# Substitutions in an antibody Fv directed at a Tistrella DUF2442 protein

Target, a DUF2442 domain-containing protein from Tistrella: MVMGAPLPRLAEAEPLDGRRVRLLWMSGETAIVDLAPILASRRIYAPLLGNEALFRGLRIAEWGNAIQWDGDLEISAVWLHRAQCMSCN

Starting Fv: VH: QITLKESGPTLVKPTQTLTLTCTFSGFSLSTRLISASWIRQPPGKALEWLALIGFFDTKFNNPSLKSRLTVTKDTSKNQVVLTMTNMDPVDTATYYCARSRVFRGLDYWGQGTLVTVSS VL: DIQMTQSPSSLSTSVGDRVTITCRASQGINDFLAWYQQKPGKAPKLLIYEASSLQSGVASRFSGSGSGTDFTFTISSLQPEDVATYFCQQISRSPWTFGQGTKLEIK

In silico complex, binder last:
Amino acid sequence: MVMGAPLPRLAEAEPLDGRRVRLLWMSGETAIVDLAPILASRRIYAPLLGNEALFRGLRIAEWGNAIQWDGDLEISAVWLHRAQCMSCN
Amino acid sequence: QITLKESGPTLVKPTQTLTLTCTFSGFSLSTRLISASWIRQPPGKALEWLALIGFFDTKFNNPSLKSRLTVTKDTSKNQVVLTMTNMDPVDTATYYCARSRVFRGLDYWGQGTLVTVSS
Amino acid sequence: DIQMTQSPSSLSTSVGDRVTITCRASQGINDFLAWYQQKPGKAPKLLIYEASSLQSGVASRFSGSGSGTDFTFTISSLQPEDVATYFCQQISRSPWTFGQGTKLEIK
Repeated sequence: MVMGAPLPRLAEAEPLDGRRVRLLWMSGETAIVDLAPILASRRIYAPLLGNEALFRGLRIAEWGNAIQWDGDLEISAVWLHRAQCMSCN
Repeated sequence: QITLKESGPTLVKPTQTLTLTCTFSGFSLSTRLISASWIRQPPGKALEWLALIGFFDTKFNNPSLKSRLTVTKDTSKNQVVLTMTNMDPVDTATYYCARSRVFRGLDYWGQGTLVTVSS
Repeated sequence: DIQMTQSPSSLSTSVGDRVTITCRASQGINDFLAWYQQKPGKAPKLLIYEASSLQSGVASRFSGSGSGTDFTFTISSLQPEDVATYFCQQISRSPWTFGQGTKLEIK
């Protein structure tokens, strides 16, 4: 992470088929990110892999700094931004 | 049946402020993940995206129009409103409202309203 | 801003012919591209989203392909009702710009 750069902030998020999300950033950039690797990386996220209704209930945090689900589950915008750049073409 | 309808003045004088209202029927603007956009098209010319208001009330304006644009949403009235200041004859165009399910393209459009800016 | 350049600006061809329209983005937009059809006096109609996905209710003779900067829209066999202006739109970065349009006519 570059020190002093503004942290990425989400404007909108949509759950897609599988465990993908479509994101709109406050910068105006649109992206699709496959969350399956992130969800598989932590045991706390297992319910999101096994329960599509829970996954599809995502919302953005008040400050746009994360996506959130019921059960106090969240993934930070920084992590999402990093993940989308690894899948950039 | 989903419909969108633009309403507002059809004739505006230069320097005046244009206010257009888009009324949605057949679905609620409270529906998750729905965004609304305003687009214009001068006669015989290309489409120009003006503004978007997202499900979480995040607003984007076309920077070529800078501070001239304001977009607001009133979910209780199922309406989205565009305000555009300092109108000029080059702003003569058909103005459309449209919706999308988060960035998949504009899947429903209003019929459009021609706004003529002339002295 | 990402500029979208369509080619050709206009096209006149015969019923039954294959029609190809291209759209070029000034920067990479992955597959965040939509195609619209606009008949005279009407609002645009979404045909294709995500470069190649056919919108529900759209005839199968319409298709799209491409990713990155170069995109192609195809009508496999032109029908009389396909006379319209066709637009692409990038949905990768705000402002979400449209191409200038391609006017399609029948000889």

The site on the target centers on strand residues A11 to P15, R22 to W25 and G28 to T30, with I32 and nearby loops completing it. It combines charged side chains (E12, E14, R22), nonpolar surface (A11, L24, M26) and exposed backbone. Antibody residues carry a VH or VL prefix and are numbered sequentially along each chain; residues without a prefix belong to the target.

All structures and effects on binding described here come from computational prediction, and none has been measured in the laboratory. Each design is compared with the working design, the best one so far, which is initially the starting Fv.

## VH R32P

VH R32, in CDR-H1, hydrogen bonds to the backbone of L58. Replacing it with proline is predicted to be damaging, and the substitution is dropped. The complex cannot be placed reliably, so the cause is uncertain, though the starting pose may depend on that hydrogen bond.

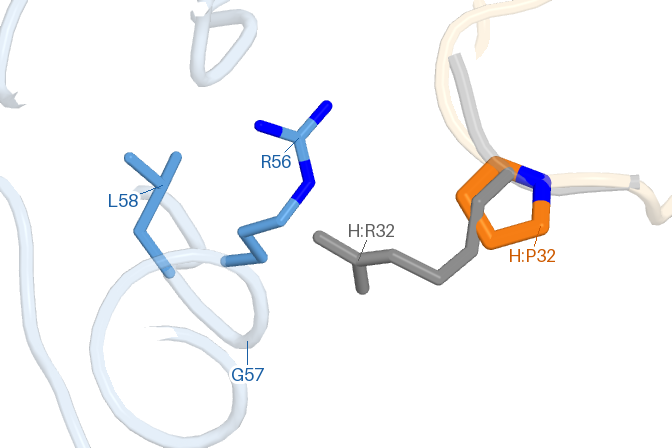
VH R32P laid onto the earlier pose, with the old side chain in gray, the new one in orange and target R56, G57 and L58 in blue. These views use one predicted model apiece and draw its polar contacts as dashes; some don't hold up in repeat predictions, and the text doesn't count them.

## VH F60Y

VH F60, in CDR-H2, rests against A11, L24, M26 and G28. Tyrosine is predicted to be severely damaging, so phenylalanine stays. No dependable pose emerges. Since tyrosine adds only a hydroxyl, this largely nonpolar patch probably lacks either room or a hydrogen-bond partner for it.

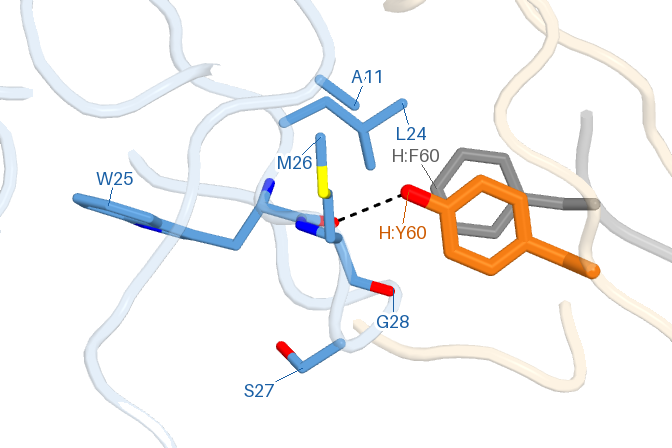
VH F60Y beside target A11 and L24 to G28.

## VH F56E

In CDR-H2, VH F56 contacts E12, R59 and I60, and its backbone hydrogen bonds to E12. Glutamate is predicted to be tolerated, with no gain to carry forward. The backbone bond and packing at E12 persist, while the other contacts disappear and like charges come together. The ring apparently contributes little.

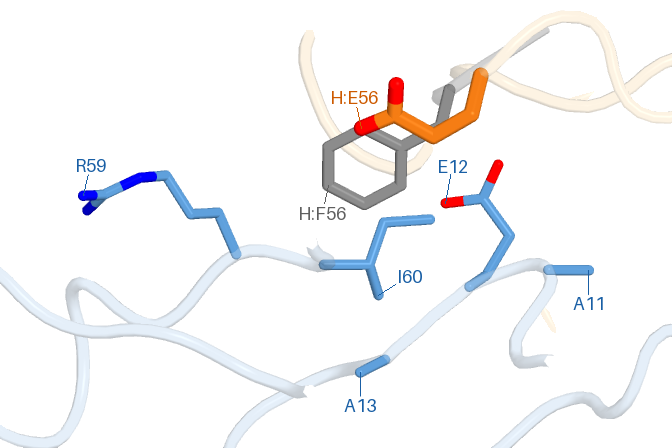
VH F56E with target A11 to A13, R59 and I60.

## VH R32L

This design puts leucine in place of VH R32, the partner of the L58 backbone. The change is predicted to be damaging and is set aside. Leucine makes no lasting contact with the target. Like proline, it has no side-chain donor, which suggests that the arginine's hydrogen bond matters in this background.

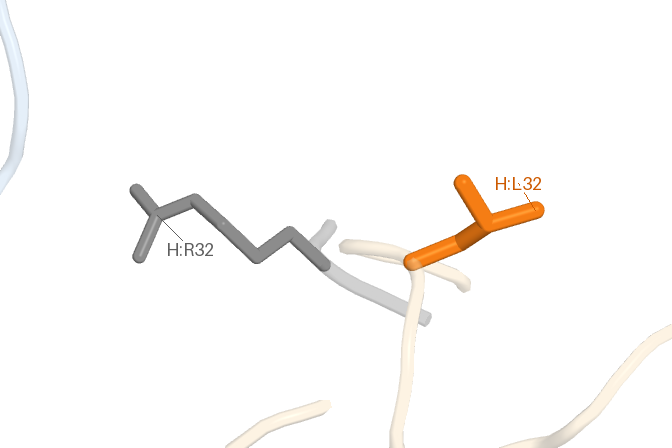
VH R32L with the old binder laid onto the new pose and no target residue near enough to draw.

## VH F56N

Asparagine replaces VH F56, which lies against E12, R59 and I60. The substitution is predicted to be tolerated, and the working design stands. Asparagine only grazes A11 and E12, further evidence that packing from this position is dispensable.

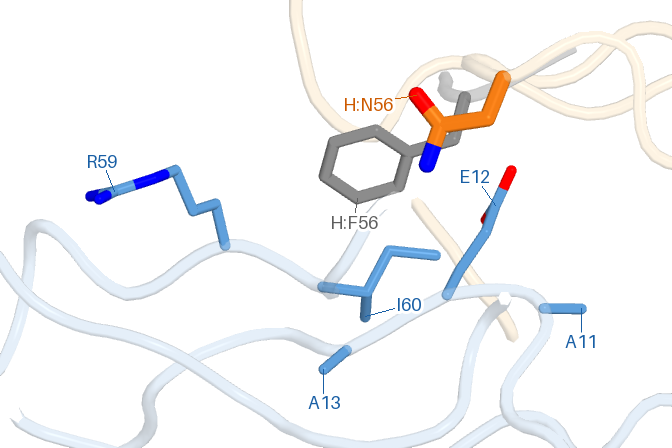
VH F56N near target A11 to A13, R59 and I60.

## VL S92A

VL S92, in CDR-L3, pairs with T30 through a backbone-to-backbone hydrogen bond. Alanine is predicted to be neutral and is not adopted. The pairing survives, and the alanine backbone also makes a further hydrogen bond to T30. Contact through the main chain probably explains why the serine hydroxyl is not missed.

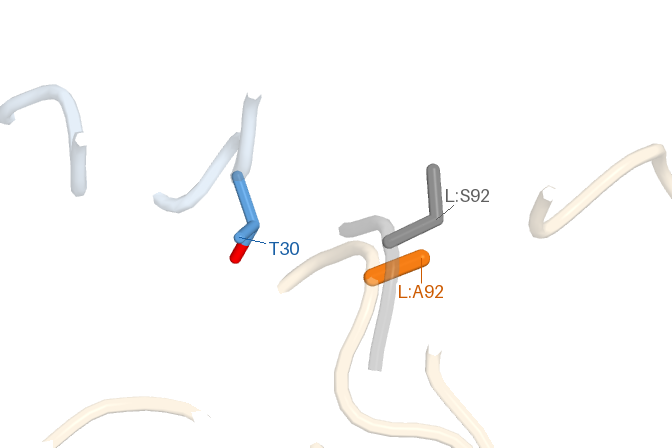
VL S92A opposite target T30.

## VL W96R

The indole of VL W96, in CDR-L3, sits against L24. Arginine here is predicted to be damaging, and tryptophan is retained. The resulting pose is too uncertain to read for contacts. A flexible, charged side chain is plausibly a poor substitute for an aromatic ring beside a leucine.

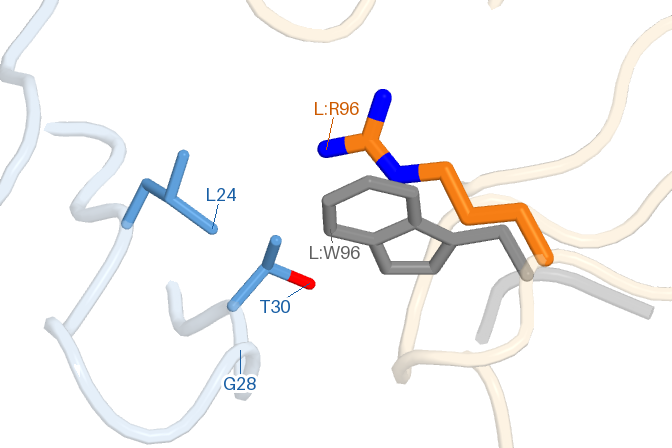
VL W96R with target L24, G28 and T30.

## VH F55H

VH F55, in CDR-H2, engages E12 through its backbone alone. A change to histidine is predicted to be tolerated, leaving the working design as it is. Histidine keeps the hydrogen bond, although neighboring VH F56 loses its bond and packing with E12. Neither ring at VH position 55 appears to offer the target much.

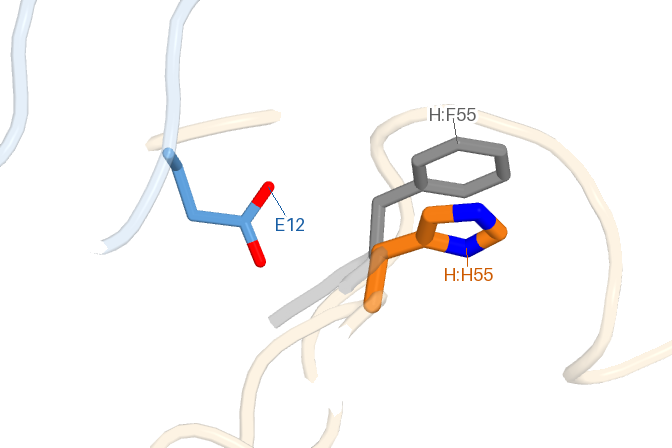
VH F55H next to target E12.

## VH R104N

In CDR-H3, VH R104 forms a salt bridge with E14 but also lies near the positive R22. Asparagine is predicted to make no appreciable difference and is not kept. It has only marginal contact with either residue, so the loss of attraction may be offset by relief from repulsion.

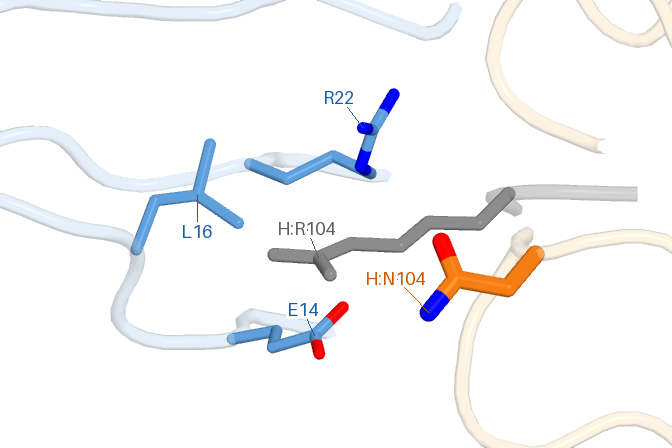
VH R104N with target E14, L16 and R22.

## VH F103I

VH F103, in CDR-H3, spreads over E12, R22, L24 and T30. Isoleucine is predicted to be tolerated but does not displace it. The new residue still meets L24 and T30 and its backbone hydrogen bonds to R22, while VH F56 stops packing against E12. An aliphatic side chain seems sufficient for this surface.

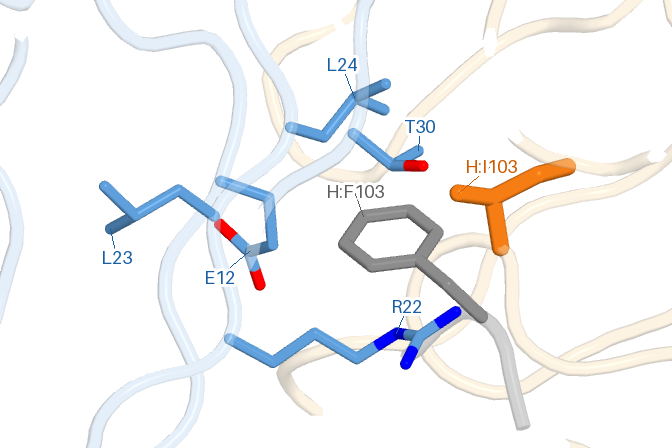
VH F103I among target E12, R22 to L24 and T30.

## VH F103M

Methionine now replaces the same VH F103 ring over E12, R22, L24 and T30. The predicted effect is neutral, and phenylalanine remains. Methionine contacts only L24. VH V102 gains packing with R22, whereas VH F56 releases E12 and VL W96 leaves L24. All the residues tried here reach L24, which may be the main requirement, but the contacts do not explain why the other losses cost so little.

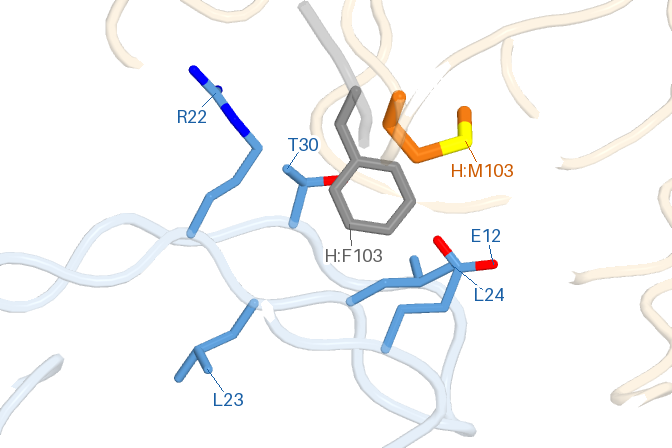
VH F103M among target E12, R22 to L24 and T30.

## VH F55R

Arginine replaces VH F55, whose only link to the target is its backbone hydrogen bond to E12. The substitution is predicted to be advantageous and enters the working design.

VH R55 forms a salt bridge with E12, and the surrounding contacts rearrange. VH L33 now packs against E12 and hydrogen bonds to it through the backbone, and VH R32 bonds to the backbone of A13. Meanwhile, VH F56 gives up its E12 contacts and VH T58 its packing with A11. The likely source of the gain is a positive charge matched to E12, which phenylalanine and a mostly uncharged histidine do not supply.

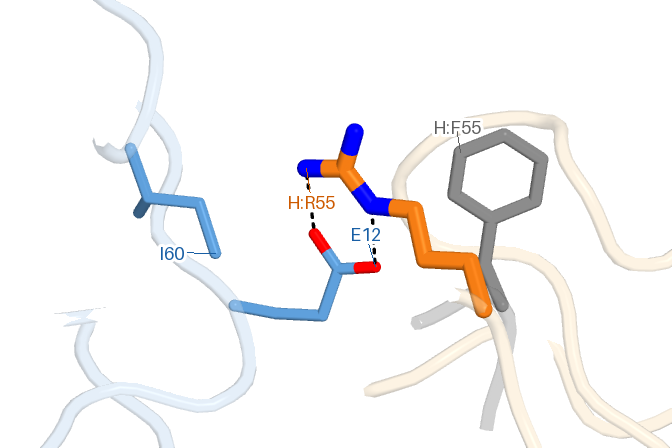
VH F55R with target E12 and I60, the old binder laid onto the new pose.

## VL S94A

VL S94, in CDR-L3, lies against G28, and their backbones are hydrogen bonded. Alanine is predicted to be tolerated, without earning a place in the working design. Both interactions persist, implying that the main chain does the work here as well.

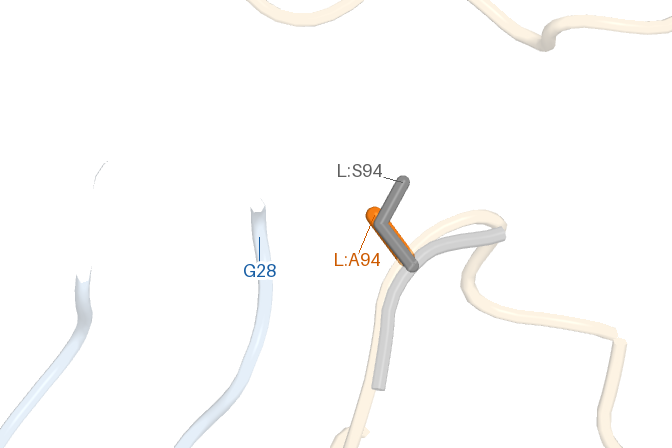
VL S94A beside target G28.

## VL W96Y

In the working design, which carries VH F55R, VL W96 rests on G28. Exchanging it for tyrosine is predicted to be advantageous, and this substitution is carried forward.

VL Y96 hydrogen bonds to the backbone of G28. Elsewhere, VH D57 gains a salt bridge with R9 and VH T58 recovers its packing with A11. Tyrosine probably suits the position because it stays aromatic, unlike arginine, while presenting a hydroxyl to exposed backbone. The new VH contacts may contribute too.

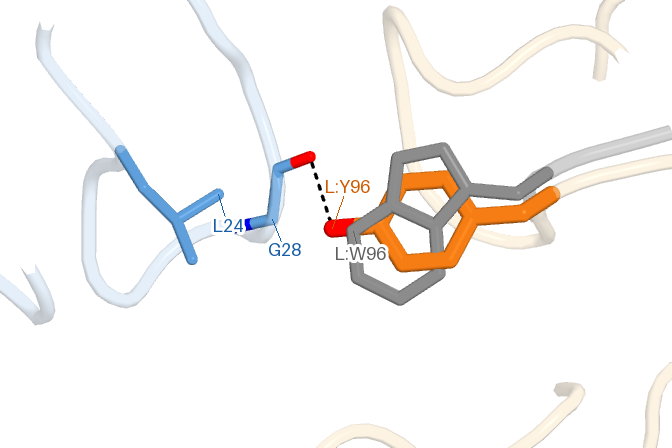
VL W96Y with target L24 and G28.

## VH R32P in the VH F55R/VL W96Y background

VH R32 now hydrogen bonds to the backbone of A13 instead of L58. In this setting proline is predicted to be tolerated, though it brings no gain and arginine stays. Proline merely brushes E12. The substitution was damaging in the starting Fv, so the contacts acquired since may have reduced the dependence on VH R32.

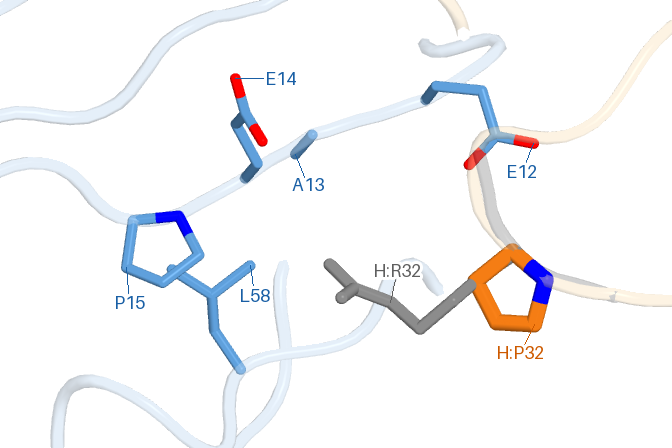
VH R32P near target E12 to P15 and L58.

## VH R55A

VH R55 both packs against E12 and forms a salt bridge with it. Truncation to alanine is predicted to be severely damaging and is rejected. Alanine scarcely reaches A11 and E12, and VH L33 loses its backbone bond to E12. This supports the inference that the long, positive side chain anchors this region and helps position CDR-H1.

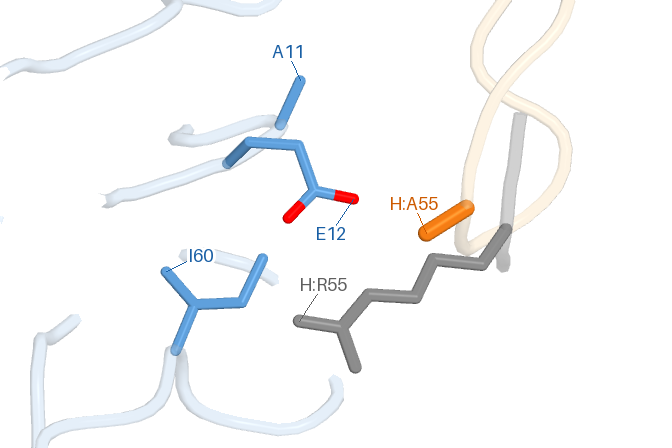
VH R55A with target A11, E12 and I60.

## The final design: VH F55R/VL W96Y

The best design overall is VH F55R/VL W96Y. It is predicted to be far better than the starting Fv, and its interface is modelled with moderate confidence.

Final Fv: VH: QITLKESGPTLVKPTQTLTLTCTFSGFSLSTRLISASWIRQPPGKALEWLALIGRFDTKFNNPSLKSRLTVTKDTSKNQVVLTMTNMDPVDTATYYCARSRVFRGLDYWGQGTLVTVSS VL: DIQMTQSPSSLSTSVGDRVTITCRASQGINDFLAWYQQKPGKAPKLLIYEASSLQSGVASRFSGSGSGTDFTFTISSLQPEDVATYFCQQISRSPYTFGQGTKLEIK

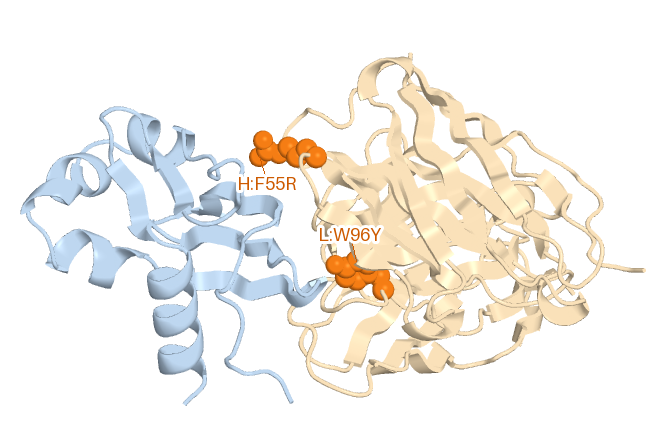
The final complex, with the target in pale blue, the binder in pale orange and the side chains from VH F55R/VL W96Y as orange spheres.

## What this target wants from a binder

The predictions favor arginine at VH 55 to pair with E12, phenylalanine at VH 60 against L24, M26 and G28, and tyrosine at VL 96 to hydrogen bond with the G28 backbone. Arginine at VH 32 is favored in the starting interface but appears dispensable once VH F55R/VL W96Y is present.

Other contacting positions are more permissive. VH 103 accepts the large nonpolar residues tried, VH 56 does not need its ring, and VH 104 can give up its charge. VL 92 and VL 94 bond through their backbones, and each accepts alanine.

The predictions argue most strongly against adding a hydroxyl at VH 60 or cutting VH R55 back to alanine. They also disfavor arginine at VL 96 and, in the starting background, proline or leucine at VH 32.